# Tuning a minibinder against a Paenibacillus DNA methyltransferase

The target is methylated-DNA--protein-cysteine methyltransferase from Paenibacillus, a member of a family that repairs alkylated DNA.

Target sequence: MNMNINQSPNRNMIYHHTLNLGNREWTLWASNKGLIRVSYPQDGGQLPAAWLKMYAPDYEFLEGARRFEQLGVIELLRRYFDGETVDFNSLALDLWGTPFQQEVWRGLLTIPHGEVATYKELAARIGRPLAVRAVGTANGQNPLPVIVPCHRVIGANGTLTGYRGGLQLKQELLQLEGILNVKAAGHERFAF

The starting point was a helical minibinder of 64 residues.

Starting binder sequence: MVSERAYMRALGNRFVRLKRRKGMTDRQGYRTLRRNGHSKRAARYMMRKFEAYYRTGDKRYLDP

This is the structural model for those sequences.
Amino acid sequence: MNMNINQSPNRNMIYHHTLNLGNREWTLWASNKGLIRVSYPQDGGQLPAAWLKMYAPDYEFLEGARRFEQLGVIELLRRYFDGETVDFNSLALDLWGTPFQQEVWRGLLTIPHGEVATYKELAARIGRPLAVRAVGTANGQNPLPVIVPCHRVIGANGTLTGYRGGLQLKQELLQLEGILNVKAAGHERFAF
Amino acid sequence: MVSERAYMRALGNRFVRLKRRKGMTDRQGYRTLRRNGHSKRAARYMMRKFEAYYRTGDKRYLDP
């Protein structure tokens, strides 16, 4: 038998590619259905072991840029890190999470480029105004930072509060969207 | 660290959006830059670049 059956398209595959964006290394991850995760630079191109055990115990991994170029995500990210206004909502996403997590993450997608929302506002937006703490937890568990804009969610006093990628990175992402004063951006009509 | 080019593009695009959609004036843009720590000279220079971008649509005015 000269067929290489081990390269069958029926295997569960996770594709990944690491690229430099904004002088930091980011790693993109995708399934056959779409983008599943973006690793922060500090994670060194690794997936959390608990997340893999939960969602991908039997997956095989393949490195390559081609799938991500075909998805269109590389061009959009390069434009975004060059300071351009970019809409990521055309990208195919494969959200691996609980129904509640997915509600929160889809709610994040409704916060436009250059705008911010508080955790309370996000909770109200998804129809769960009494679940602010749980929304904040789900926001921090976002598998697709930058693309699913968890960095656009801020504390009640206009504070950055927290960000799994670090507060400096959160500030840089907001600056790439033209936001210099997070408190002003959430409360003042004419602010950078 | 956000590059100077990306910074100028992000702020230029935000200025244009605020001007077109919310009526932000050049003076208000200048004052916002000043409140965010830019010197009088830098804020005036940046606003000239943003206004040229607004008038022409040419992103090259946002190059540092």

The site on the target included an acidic stretch from Asp82 to Glu84, a loop bearing Gly114 and Glu115, the region from Glu172 to Leu180, and the tail from Arg189 to Phe192. Every structure and binding outcome described here was computed, not measured. Each variant was made from the best design so far and compared with it.

## R14Q

Arg14, in the binder's first helix, hydrogen-bonded to the backbone of target Gly114, Gly178 and Ala191 and rested against Gly178 and Phe192. The R14Q variant was predicted to engage the target more strongly than the starting design did, and the change was carried forward.

Gln14 still lay against Gly178 and Phe192 but kept only the hydrogen bond to Gly114. The contacts alone do not explain the gain, though a shorter, neutral side chain may have been easier to accommodate.

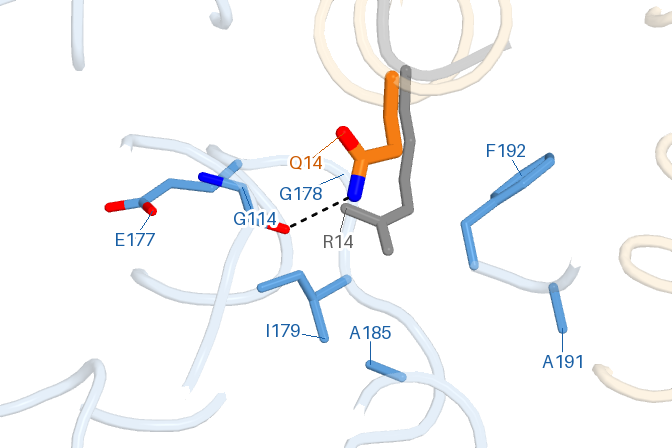
R14Q near target Gly114, Gly178, Ala191 and Phe192, with the old side chain gray, the new one orange and target residues blue. These views use one predicted model apiece and draw its polar contacts as dashes; the text follows the consensus of the predictions, so the two can differ.

## V2H

Val2, in the binder's N-terminal loop, lay against target Glu172 and Leu176. In the modelled complex, V2H sharply reduced affinity and was discarded.

The variant could not be placed on the target with confidence. Histidine is larger and more polar than valine, and it probably suited the surface of Leu176 poorly.

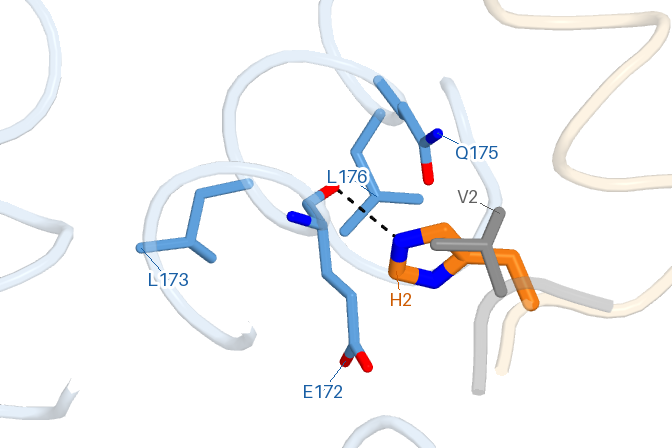
V2H beside target Glu172, Gln175 and Leu176.

## L11Y

Leu11, in the binder's first helix, touched target Gly178, Leu180 and Phe192. Relative to the best design so far, L11Y made the predicted interaction weaker, so leucine stayed.

Tyr11 reached Gly178 and Leu180 but not Phe192. Binder Leu33 also lost Phe192, and binder Met24 lost target Phe190. The bulkier ring may have displaced the target's tail from the nonpolar residues around it.

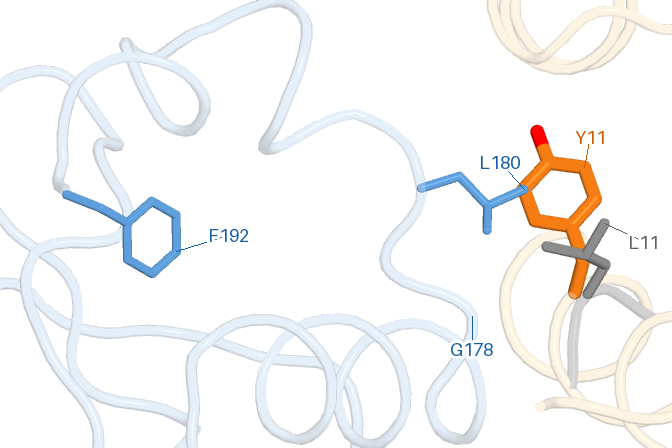
L11Y among target Gly178, Leu180 and Phe192.

## M24V

Met24, in the loop after the binder's first helix, lay along target Phe190, Ala191 and Phe192. When M24V was set against the best design so far, its computed binding was about the same, and methionine was retained.

The shorter Val24 only grazed Phe190. However, binder Leu18 now met that ring, and binder Thr32 and Asn36 gained hydrogen bonds to the target's Phe192 backbone and Asn181, respectively. These contacts may have made up the difference.

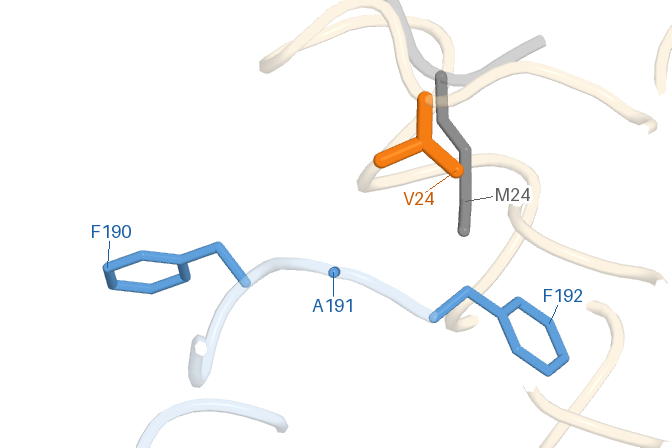
M24V alongside target Phe190, Ala191 and Phe192.

## K22Y

Lys22, at the end of the binder's first helix, made only glancing contact with target Arg189 and Phe190. The K22Y variant was predicted to engage the target more strongly than the best design so far did, and it took over that role, with Gln14 still in place.

Tyr22 settled against both residues. A flat aromatic ring offers more surface to a phenylalanine than lysine does, and it avoids putting a positive charge near arginine, so both effects may have helped. Binder Arg9, Arg17 and Thr32 also gained contact with target Glu84, Glu115 and Leu180, respectively, while binder Lys59 lost its salt bridge to Glu84.

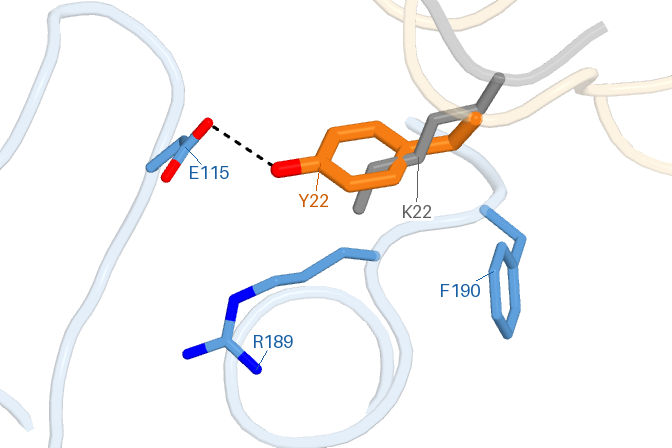
K22Y with target Glu115, Arg189 and Phe190.

## R21G

Arg21, late in the binder's first helix, formed a salt bridge with target Glu115. R21G was an affinity-reducing change in the prediction and was not kept.

Gly21 made no lasting contact with the target. Losing the charge pair was the likely cause, although glycine can also loosen a helix.

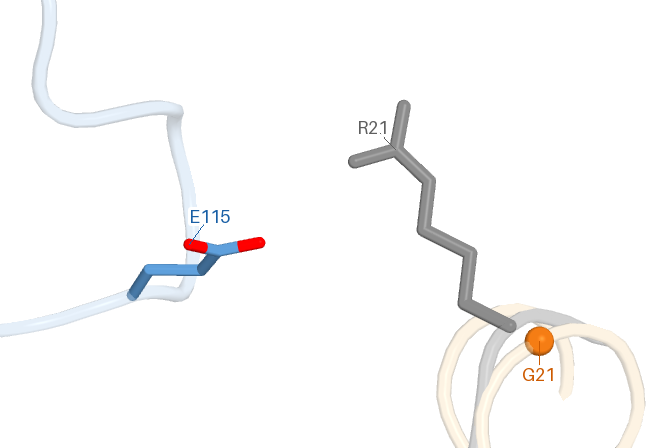
R21G opposite target Glu115.

## Q28E

Gln28, in the binder's second helix, brushed target Phe190 and Ala191. Q28E weakened the modelled interaction relative to the best design so far and was dropped.

Glu28 lay against Arg189 and Phe190 and formed a salt bridge with the arginine. At the same time, binder Tyr22 lost Arg189, Met24 lost Ala191, and Thr32 lost target Leu180. The new charge pair may have drawn the tail out of a better arrangement, a reminder to judge an added salt bridge together with what it displaces.

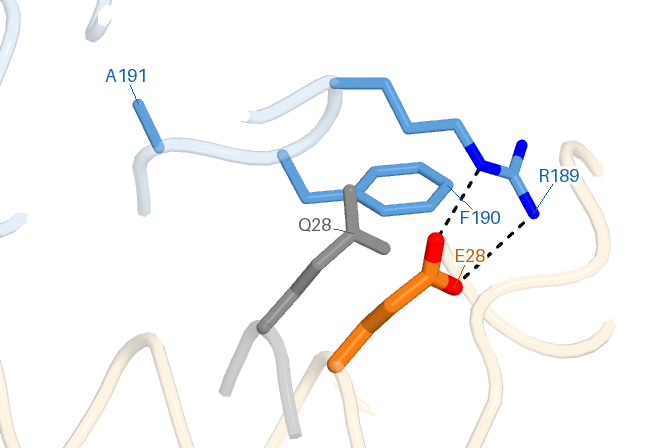
Q28E near target Arg189, Phe190 and Ala191.

## A10E

Ala10, in the binder's first helix, touched target Leu176, and its backbone hydrogen-bonded to that of target Gly83. Compared with the best design so far, A10E had far inferior predicted binding, so alanine remained.

No reliable bound arrangement emerged. Where two backbones approach this closely, there is probably little room for glutamate, and the target's nearby acidic residues would be expected to repel it.

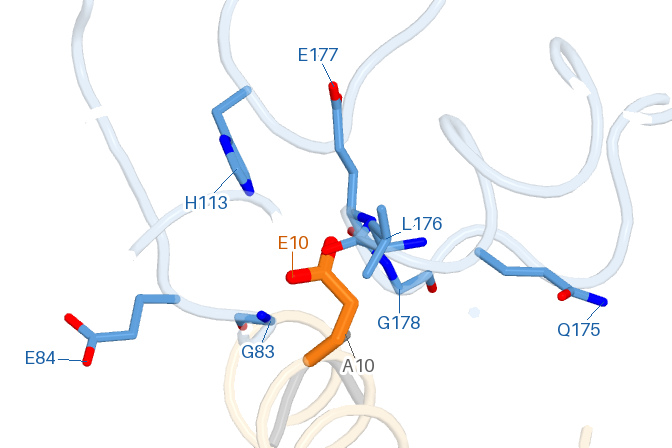
A10E laid onto the earlier design's pose, among target Gly83, Glu84, Leu176 and Glu177.

## A6G

Ala6, early in the binder's first helix, sat against target Asp82. The A6G variant was predicted to engage the target much less strongly than the best design so far did, and it was set aside.

Its position on the target was uncertain. Glycine removes the methyl group that met Asp82 and favors a helix much less than alanine does, and either effect could have unsettled this end of the interface.

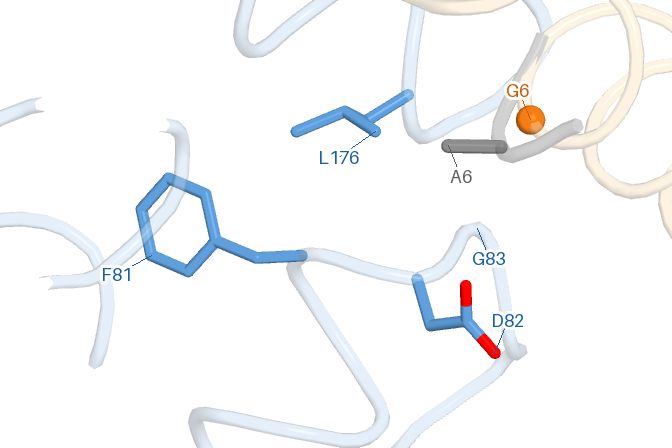
A6G beside target Phe81, Asp82, Gly83 and Leu176.

## V2R

This variant returned to binder Val2, which rested on target Glu172 and Leu176. V2R caused a large reduction in computed affinity, and valine was again retained.

Arginine might in principle have paired with Glu172, but the variant yielded no trustworthy complex. Together with V2H, this suggested that the position favors a compact, nonpolar side chain.

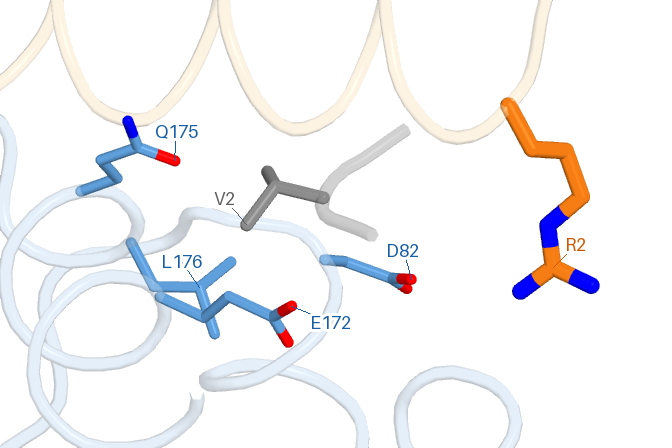
V2R laid onto the earlier design's pose, near target Asp82, Glu172, Gln175 and Leu176.

## F15A

Phe15, midway along the binder's first helix, lay against target Phe192. Relative to the best design so far, F15A made the predicted interaction much weaker and was rejected.

Ala15 still touched Phe192, but a methyl group covers far less of it than a ring does. Binder Tyr22 also lost target Arg189, and binder Thr32 lost target Leu180. Phe15 probably supplied much of the nonpolar surface that held the tail in place.

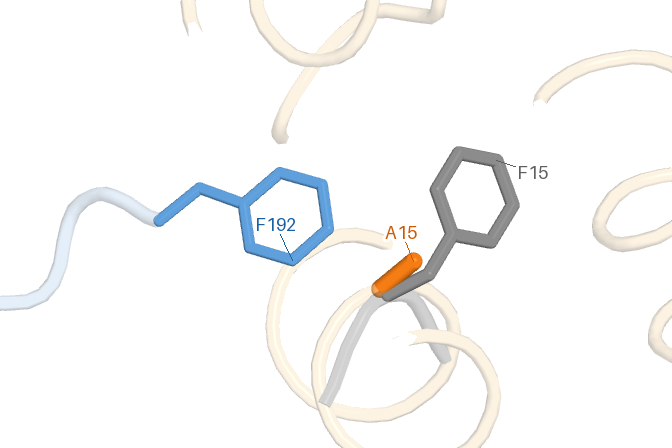
F15A next to target Phe192.

## R17M

Arg17, in the binder's first helix, hydrogen-bonded to the backbone of target Gly114 and lay against target Glu115, with which it formed a salt bridge. Set against the best design so far, R17M was far inferior in modelled binding and was not adopted.

Met17 only skimmed Gly114, and binder Leu18 and Met24 both lost target Ala191. Methionine is long but has neither a charge nor a side-chain hydrogen-bond donor, which suggested that length alone was not enough.

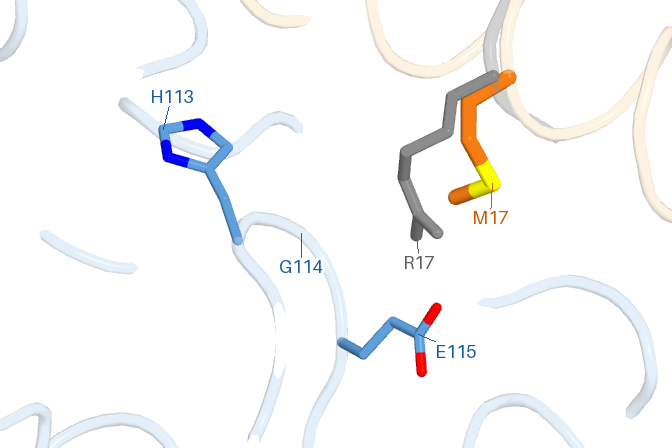
R17M facing target His113, Gly114 and Glu115.

## L11W

Here tryptophan replaced binder Leu11, which touched target Gly178, Leu180 and Phe192. The L11W variant was expected to engage the target far less strongly than the best design so far did, and leucine was kept.

Trp11 reached only Leu180, and binder Gln14 and Phe15 both lost Phe192. Tyrosine and tryptophan had thus each disturbed the contacts around Phe192, probably because the space suited leucine but not a large ring.

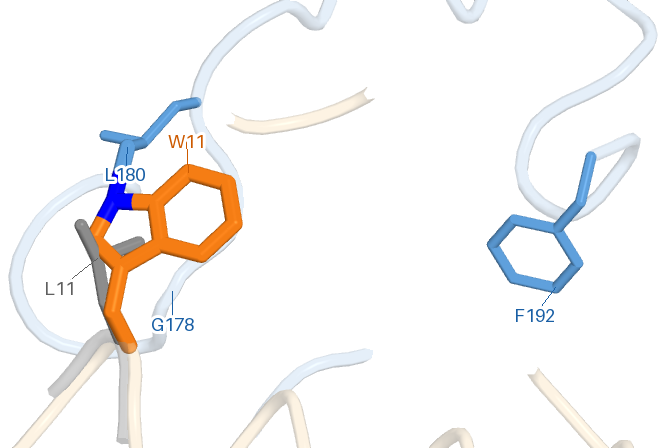
L11W among target Gly178, Leu180 and Phe192.

## R17N

Asparagine was next tried in place of binder Arg17, the partner of the target's Gly114 backbone and Glu115 side chain. R17N was a strongly affinity-reducing change in the model and was discarded.

Asn17 had no consistent contact with the target. It can donate hydrogen bonds, but it is short and neutral. Taken with R17M, this implied that the position needed reach and a positively charged, hydrogen-bonding tip together.

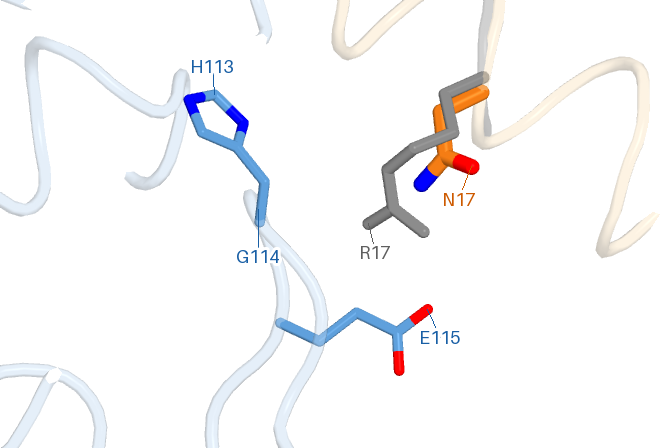
R17N facing target His113, Gly114 and Glu115.

## R9H

Arg9, in the binder's first helix, lay against target Gly83 and Glu84 and formed a salt bridge with the latter. R9H made the computed interaction much weaker than that of the best design so far, so arginine stayed.

His9 kept only the contact with Gly83, and binder Thr32 lost target Leu180. Being shorter and mostly uncharged at neutral pH, histidine was probably unable to stand in for arginine at Glu84.

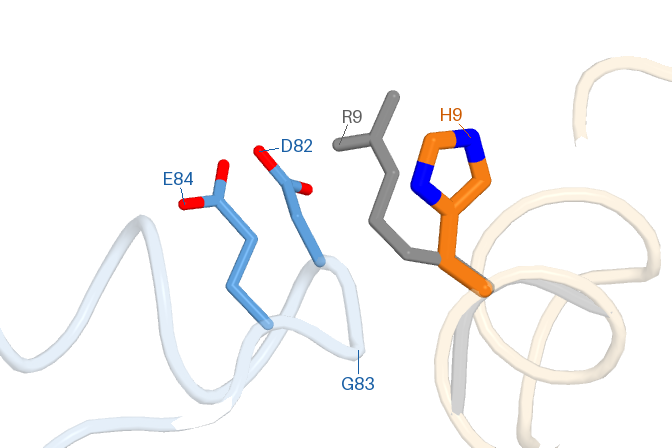
R9H beside target Asp82, Gly83 and Glu84.

## The resulting design

The best design overall carried R14Q+K22Y. It was predicted to bind more strongly than the starting design, and its interface was modelled with confidence.

Final binder sequence: MVSERAYMRALGNQFVRLKRRYGMTDRQGYRTLRRNGHSKRAARYMMRKFEAYYRTGDKRYLDP

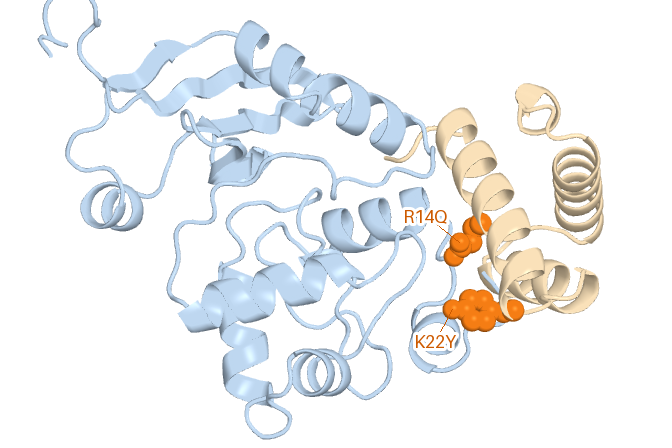
The final complex, with the target pale blue, the binder pale orange and the side chains that differ from the start as orange spheres.

## What this target wants from a binder

The predictions favored a first helix that carried most of the interface. Near its start, they favored small side chains: binder Val2 and Ala10 against target Leu176, and binder Ala6 against target Asp82. Acidic patches on the target called for long, positive partners, with binder Arg9 at Glu84 and binder Arg17 and Arg21 at Glu115. Position 14, close to the target's backbone, did better with glutamine than with arginine.

At the target's tail, the predictions favored well-fitted nonpolar and aromatic groups, with binder Leu11 and Phe15 around Phe192 and binder Tyr22 against Arg189 and Phe190. Binder position 24 tolerated either methionine or valine.

The binder changes they disfavored were larger polar residues at positions 2 and 10, glycine at 6 or 21, big rings at 11, removal of the ring at 15, and loss of the arginines that paired with the target's glutamates. Glutamate at position 28 was also disfavored, even though it added a salt bridge.